# Redesigning a nanobody against 4-oxalocrotonate tautomerase

The target was 4-oxalocrotonate tautomerase from Marinomonas mediterranea: MPLVRIYVDQTRSDAETASLSNTLQECLVSDFNVPRDDQFHIIHKLDRTQRTINTSYAMPKGKQRSNDWILIEITGGKPRLKEMKARFYKVAATKISVALNIDPADIMFVLSHNHIEDWSFSHGDIATLPKEA

The starting nanobody was this: QVQLQESGGGLVQPGGSLRLSCAASGFTSSLLNPRWYRQAPGEEREFVAFINYDSDFINYADSVKGRFTISRDNGKNTLYLQMNSLKPEDTAVYFCVAIGPLSPTSWGQGTQVTVSS

Here is the predicted structure of the unmutated complex.
Amino acid sequence: MPLVRIYVDQTRSDAETASLSNTLQECLVSDFNVPRDDQFHIIHKLDRTQRTINTSYAMPKGKQRSNDWILIEITGGKPRLKEMKARFYKVAATKISVALNIDPADIMFVLSHNHIEDWSFSHGDIATLPKEA
Amino acid sequence: QVQLQESGGGLVQPGGSLRLSCAASGFTSSLLNPRWYRQAPGEEREFVAFINYDSDFINYADSVKGRFTISRDNGKNTLYLQMNSLKPEDTAVYFCVAIGPLSPTSWGQGTQVTVSS
Repeated sequence: MPLVRIYVDQTRSDAETASLSNTLQECLVSDFNVPRDDQFHIIHKLDRTQRTINTSYAMPKGKQRSNDWILIEITGGKPRLKEMKARFYKVAATKISVALNIDPADIMFVLSHNHIEDWSFSHGDIATLPKEA
Repeated sequence: QVQLQESGGGLVQPGGSLRLSCAASGFTSSLLNPRWYRQAPGEEREFVAFINYDSDFINYADSVKGRFTISRDNGKNTLYLQMNSLKPEDTAVYFCVAIGPLSPTSWGQGTQVTVSS
């Protein structure tokens, strides 16, 4: 159910953004129990005029953001436990960093959630929870 | 505003070794998350190795894993690439790349590595 928006520098290739999207989906499957085919990712390639970022805010001492900075926005249909989110951020940042050859310090997540009734996947039909939910 | 100068390239026999260096200079220079790339004649530039500022995250292209070692000396603003067990396929111009916080990516001029039997 997550809708994902991924914001990268405009110099990222289509192959790189595809690798990022698929890597993130594997993490959503393994750590958030998202079905594998529940993949709705939107890629935004931004130039410098489309973003203003602080290089040091909320960073460990001595770390800086670079032009490799990536923002990953995730809107889910339900809340998740803090421990699950903490594990997901760490695992996903590590795997994306390997896939794109960037510092994990350049990867930023924002996770939000609403309710399943706030979703309509098709035909104007309200979304419903799976039976085991 | 950061200037990058590669050195250490040359001609070597297969199985040999070379050590590349990249010195950074300039007004506000720092090797922030630098990389090595290479380009063979008629080919696209290819990623080789990455090291972050603290050397706590390192990654290599599959083609060079186990043979190449990236390292850095932050006191000298210098990036290194130790290349062992060189193959003819490693023949290329090797480029040092530095990523600034808010400035465009900086590329060095390149250094030629030729592995010839």

The site was mostly target loops, with some helix alongside. The nanobody's CDR2 lay against target Ser97, Val98 and Asn101 through Pro104, and formed salt bridges to Lys63. CDR3 reached target Thr55, Ser66 and Asn67, while Arg35 of CDR1 paired with target Asp68. Numbering here is sequential along each chain and follows no antibody scheme.

All the structures and binding effects were predicted by computation, and none was measured. At each step, a script mutated the working design, meaning the best one so far.

## D56W

The predicted effect of D56W was strongly negative. Asp56 in CDR2 had formed a salt bridge with target Lys63, and with tryptophan there the nanobody could not be placed reliably. Lost charge or added bulk may have been responsible. The starting sequence remained the working design.

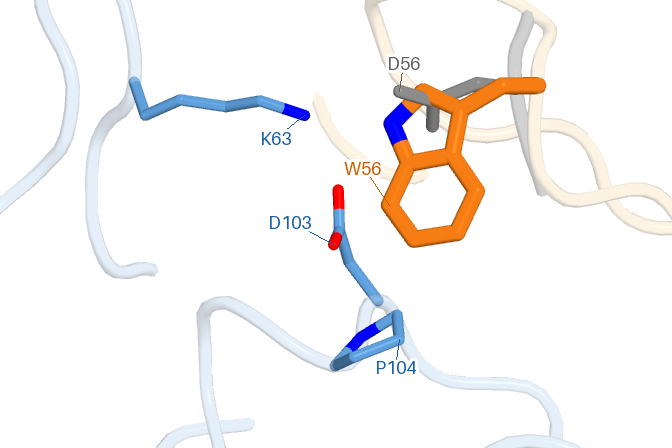
D56W is shown with target Lys63, Asp103 and Pro104, the old side chain in gray, the new in orange and the target's residues in blue. Only one of the repeated predictions is pictured each time, with dashes for its possible hydrogen bonds; a bond that most other predictions lack is treated as absent in the text.

## P101T

P101T came out ahead in the prediction and was kept. Pro101 in CDR3 had only grazed the target, whereas threonine settled against target Thr55, a contact that binder Leu102 gave up. The backbone of binder Gly100 also gained a hydrogen bond to target Asn67. Removing proline's ring plausibly let the loop fit more closely.

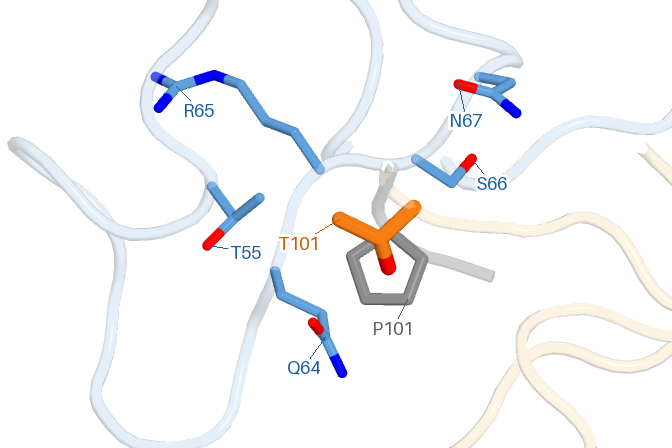
P101T appears with target Thr55 and Gln64 through Asn67.

## I99W + S103W

With I99W + S103W, the modelled interface deteriorated, and both were dropped. In CDR3, Trp99 hydrogen-bonded to target Asp68 but lost isoleucine's contact with Asn67, while Trp103 retained serine's backbone bond to Asn67. Binder Gly100 lost its bond to the backbone of target Asn67, and binder Pro104 left target Arg48. The large rings may have displaced the loop.

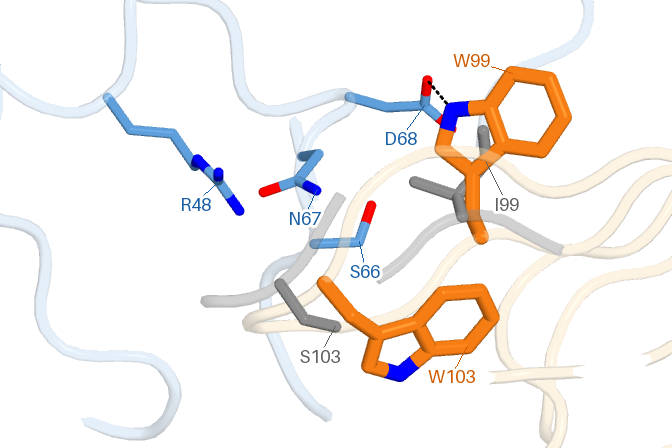
I99W + S103W is drawn with target Arg48, Ser66, Asn67 and Asp68.

## S103G

S103G left the prediction essentially unchanged, so serine stayed. This CDR3 position bonded to target Asn67 through its backbone, which glycine could do too. Some packing against target Lys63 and Arg48 disappeared elsewhere without evident cost.

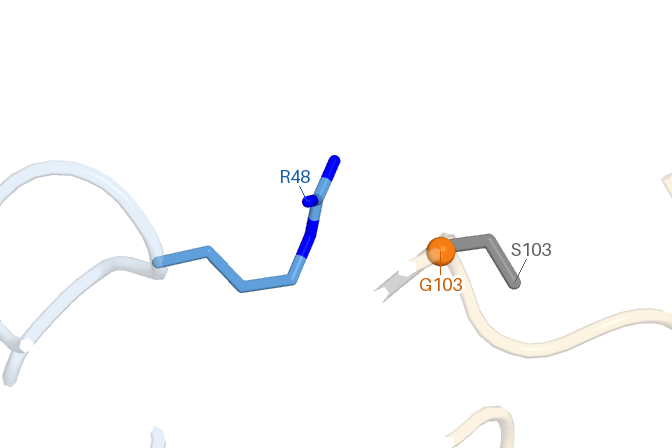
S103G is shown with target Arg48.

## N52T + N59D

N52T + N59D was predicted to diminish binding sharply and was discarded. In CDR2, Asn52 had hydrogen-bonded to target Asp103, and Asn59 to target Asn101 and the Val98 backbone. The variant had no dependable binding geometry. Threonine's shorter reach, or aspartate's lack of a hydrogen-bond donor, could have broken this network, but the two were not tested separately.

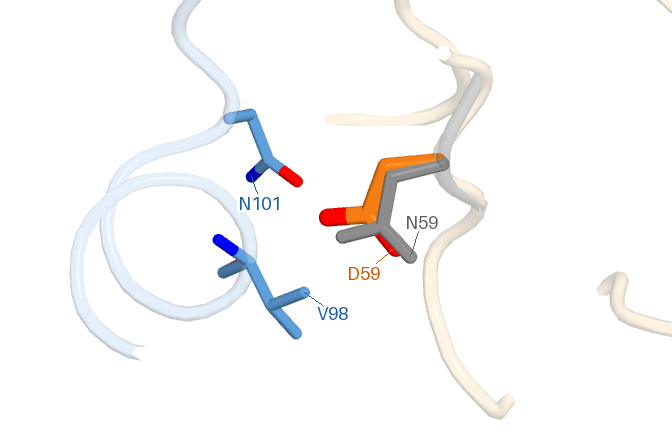
N59D, laid onto the earlier design's pose, appears with target Val98 and Asn101.

## G100Q

The predicted effect of G100Q was neutral, and glycine was retained. Gln100 in CDR3 preserved the backbone-to-backbone bond with target Asn67, although glycine's other bond to that residue was lost. Apparently the position had room for a side chain.

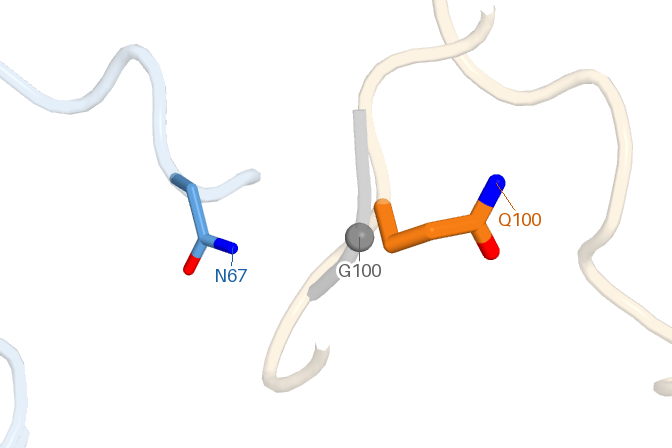
G100Q is drawn with target Asn67.

## D54S + G100S

D54S + G100S came out behind in the prediction and was set aside. In CDR2, Asp54's salt bridge and packing with target Lys63 gave way to a hydrogen bond from serine. In CDR3, Ser100 still bonded to target Asn67 but lost the pairing between backbones. Binder Leu32 and Ile99 lost packing too. Either mutation could have caused the decline.

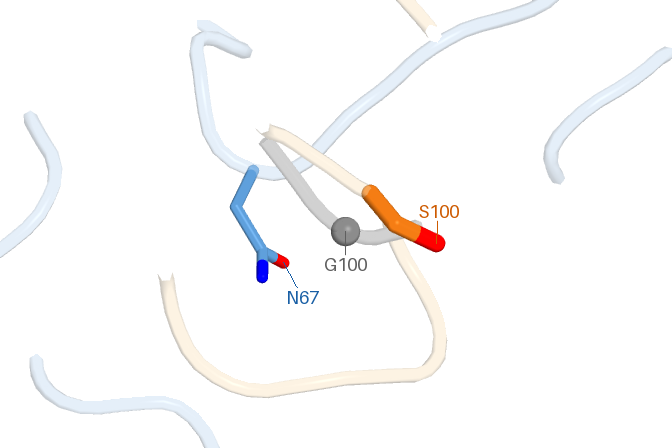
G100S is shown with target Asn67.

## F57I

F57I scarcely moved the prediction, and phenylalanine stayed. The CDR2 ring had covered target Ser97, Val98, Ile102 and Pro104, while isoleucine reached only Pro104. Binder Asn59 also lost its bond to target Val98, and binder Thr101 its contact with target Thr55. The contacts did not explain why this cost so little.

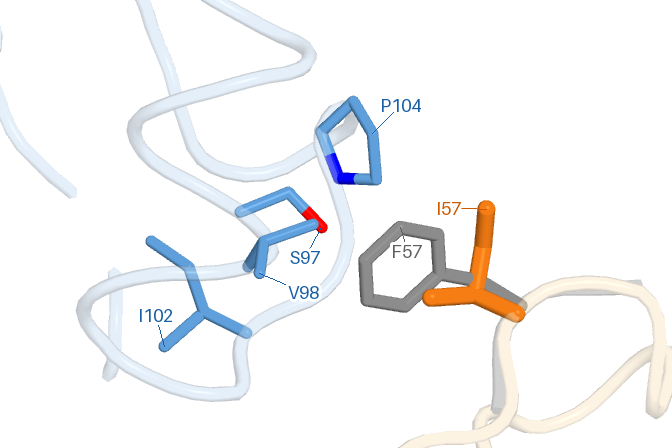
F57I appears with target Ser97, Val98, Ile102 and Pro104.

## Y53S + L102T

Y53S + L102T was predicted to boost binding, and both entered the working design. Neither tyrosine nor serine at CDR2 position 53 touched the target consistently, and Thr102 in CDR3 made the same backbone bond to target Arg48 as leucine had. Both side chains became smaller and more polar, but the contacts offered no reason for the gain.

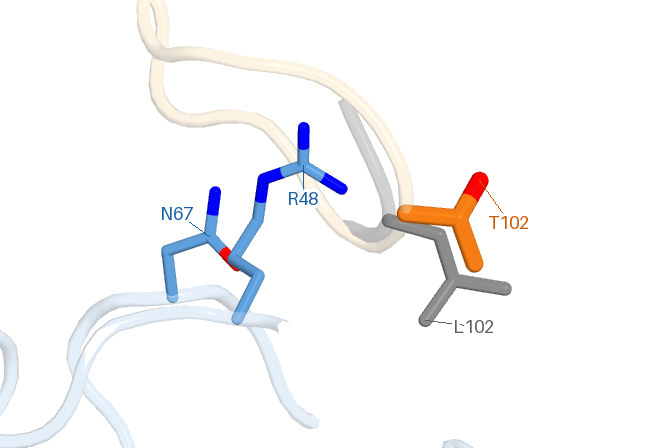
L102T is drawn with target Arg48 and Asn67.

## T101V

T101V came out level in the prediction and was not adopted. Valine resembles threonine in shape, and it rested against target Thr55 too. This suggested that the hydroxyl at binder position 101 was dispensable here.

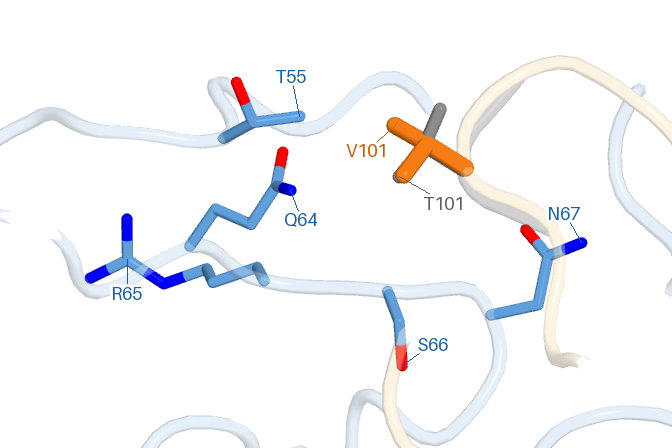
T101V is shown with target Thr55 and Gln64 through Asn67.

## I99Y

The I99Y variant was expected to be a weaker binder, so isoleucine remained. Tyrosine kept contact with target Asn67 and Asp68 but lost Ser66. In CDR1, Asn33 gained hydrogen bonds to target Ser66 and Asp106, while Leu32 came away from target Gln64. As with tryptophan earlier, an aromatic ring may have crowded this polar stretch.

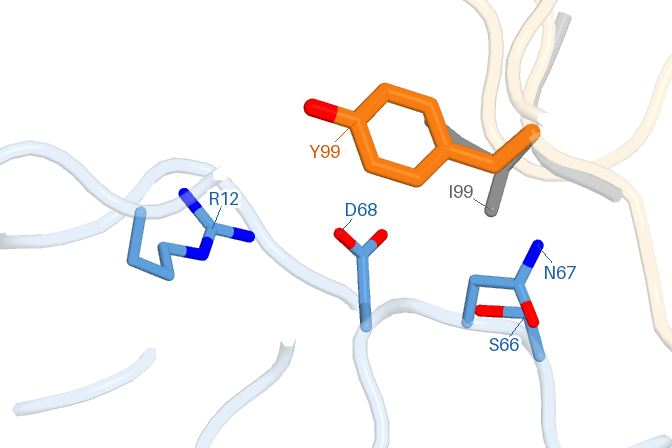
I99Y appears with target Arg12, Ser66, Asn67 and Asp68.

## D54R

D54R had a negative predicted effect and was dropped. Arginine still lay against target Lys63 and hydrogen-bonded to the backbone of target Lys61, but the salt bridge was gone. The new bond probably could not compensate for putting a positive charge beside lysine.

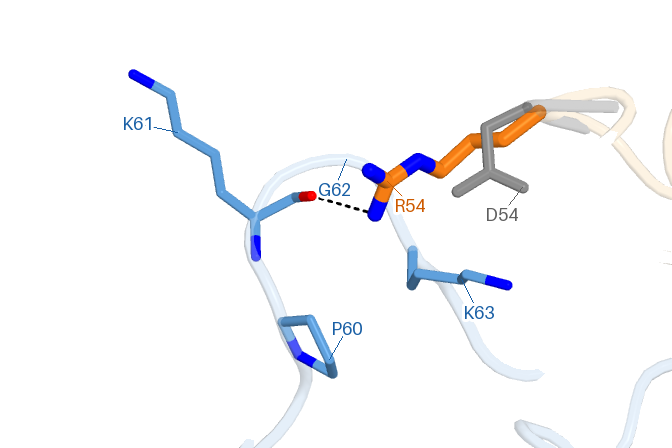
D54R is drawn with target Pro60, Lys61, Gly62 and Lys63.

## N33L + G100S

N33L + G100S fell far behind in the prediction, and neither was kept. Asn33 in CDR1 had sat loosely beside target Ser66, Asp103 and Asp106, while binder Gly100 had bonded to target Asn67. No trustworthy arrangement emerged for the variant. Leucine may have suited those polar, acidic surroundings poorly, though G100S was never tested alone and could have contributed.

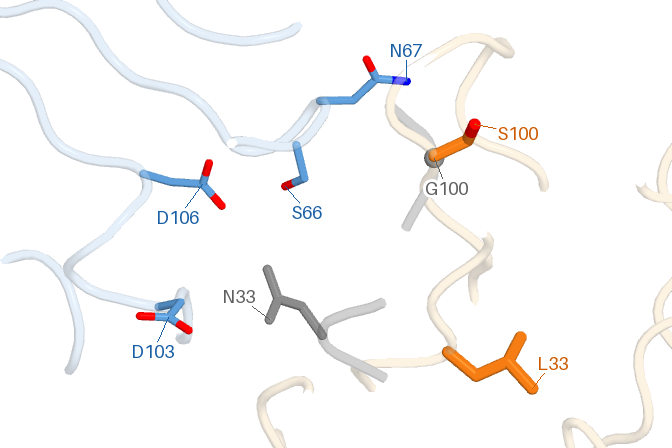
N33L + G100S is shown with target Ser66, Asn67, Asp103 and Asp106.

## I99A

With I99A, the modelled interface improved, and alanine was carried forward. Isoleucine had pressed against target Ser66, Asn67 and Asp68; alanine merely brushed them, and binder Thr105 gained a hydrogen bond to target Asn67. Together with the tyrosine and tryptophan results, this suggested that less bulk let CDR3 sit better, even at the expense of direct packing.

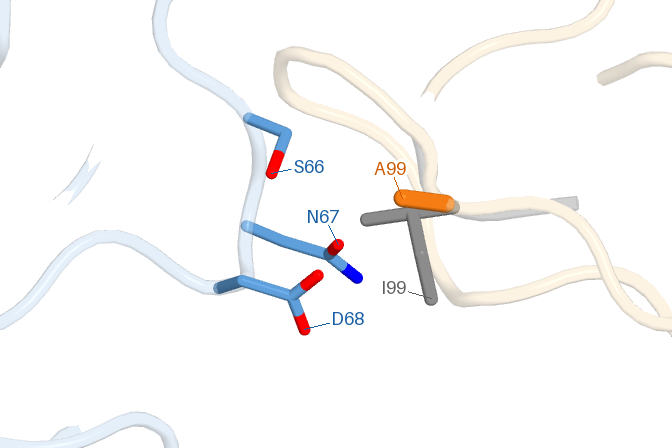
I99A appears with target Ser66, Asn67 and Asp68.

## P34M + T105D

The predicted effect of P34M + T105D was positive, and both joined the working design. CDR1 position 34 had no lasting target contact before or after, and Asp105 in CDR3 bonded to target Asn67 as threonine had. Elsewhere, binder Phe57 gained contact with target Ile102, and binder Asp54 no longer sat near the like charge of target Asp103, although some packing on target Ser66 and Lys63 was lost. The benefit may have been indirect, and neither mutation could be credited alone.

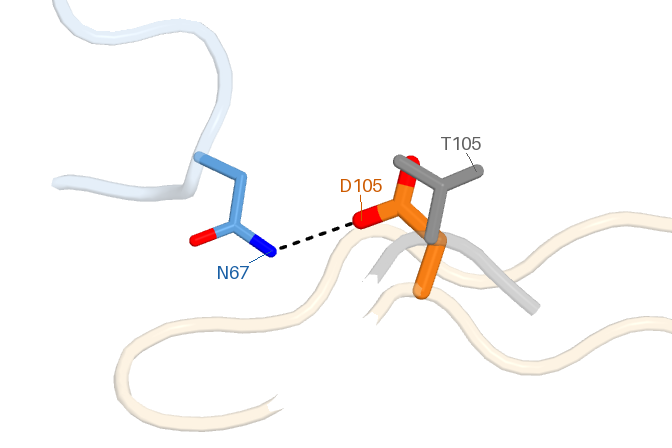
T105D is drawn with target Asn67.

## L32N

L32N was expected to give a stronger binder and was kept. By this point, Leu32 in CDR1 had no persistent target contact. Asparagine hydrogen-bonded to the backbones of target Gln64 and Arg65 and leaned on Ser66, while neighboring binder Asn33 gained bonds to target Ser66 and Asp68. An amide can engage backbone groups as leucine cannot, which probably accounted for the gain.

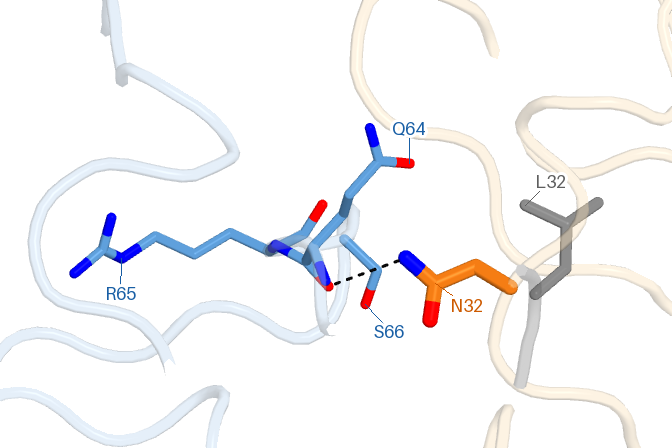
L32N is shown with target Gln64, Arg65 and Ser66.

## The final design and what the target favored

The best design combined L32N + P34M + Y53S + I99A + P101T + L102T + T105D. It came out far ahead of the start in the prediction, with a confidently modelled interface.

Its sequence was this: QVQLQESGGGLVQPGGSLRLSCAASGFTSSLNNMRWYRQAPGEEREFVAFINSDSDFINYADSVKGRFTISRDNGKNTLYLQMNSLKPEDTAVYFCVAAGTTSPDSWGQGTQVTVSS

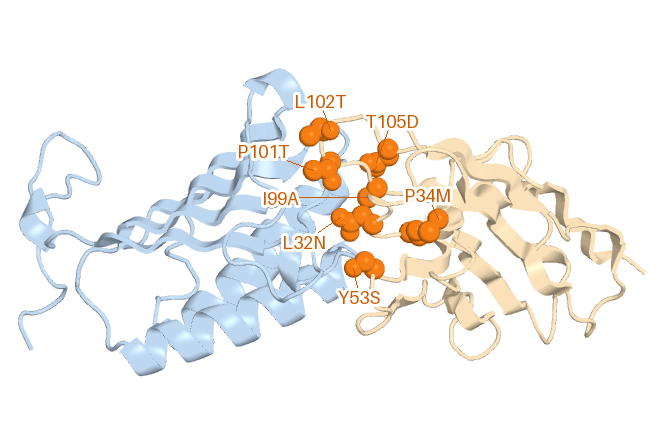
The whole final complex shows the target in pale blue, the binder in pale orange and the side chains that differ from the start as orange spheres.

So what did this target want? The predictions favored a largely polar binding surface. In CDR2, that meant aspartates at 54 and 56 facing target Lys63, and asparagines at 52 and 59 bonding to target Asp103 and Asn101. Binder Phe47, Phe50 and Phe57 supplied packing along the target's Ser97 to Pro104 stretch, with isoleucine tolerated at 57. Phe47 and Phe50 were never varied, nor was binder Arg35, the partner of target Asp68.

In CDR1, the predictions favored amides at 32 and 33, hydrogen-bonding to the target loop from Gln64 to Asp68. In CDR3, they favored a small side chain at 99, threonine or valine at 101 against target Thr55, and a hydrogen-bonding residue at 105. Binder positions 100 and 103 held target Asn67 through their backbones and tolerated some side-chain change.

The predictions argued against aromatic bulk at binder positions 56 and 99, and against positive charge at 54. Less certainly, since the evidence came from paired mutations, they also argued against replacing the binder's asparagines at 33, 52 and 59.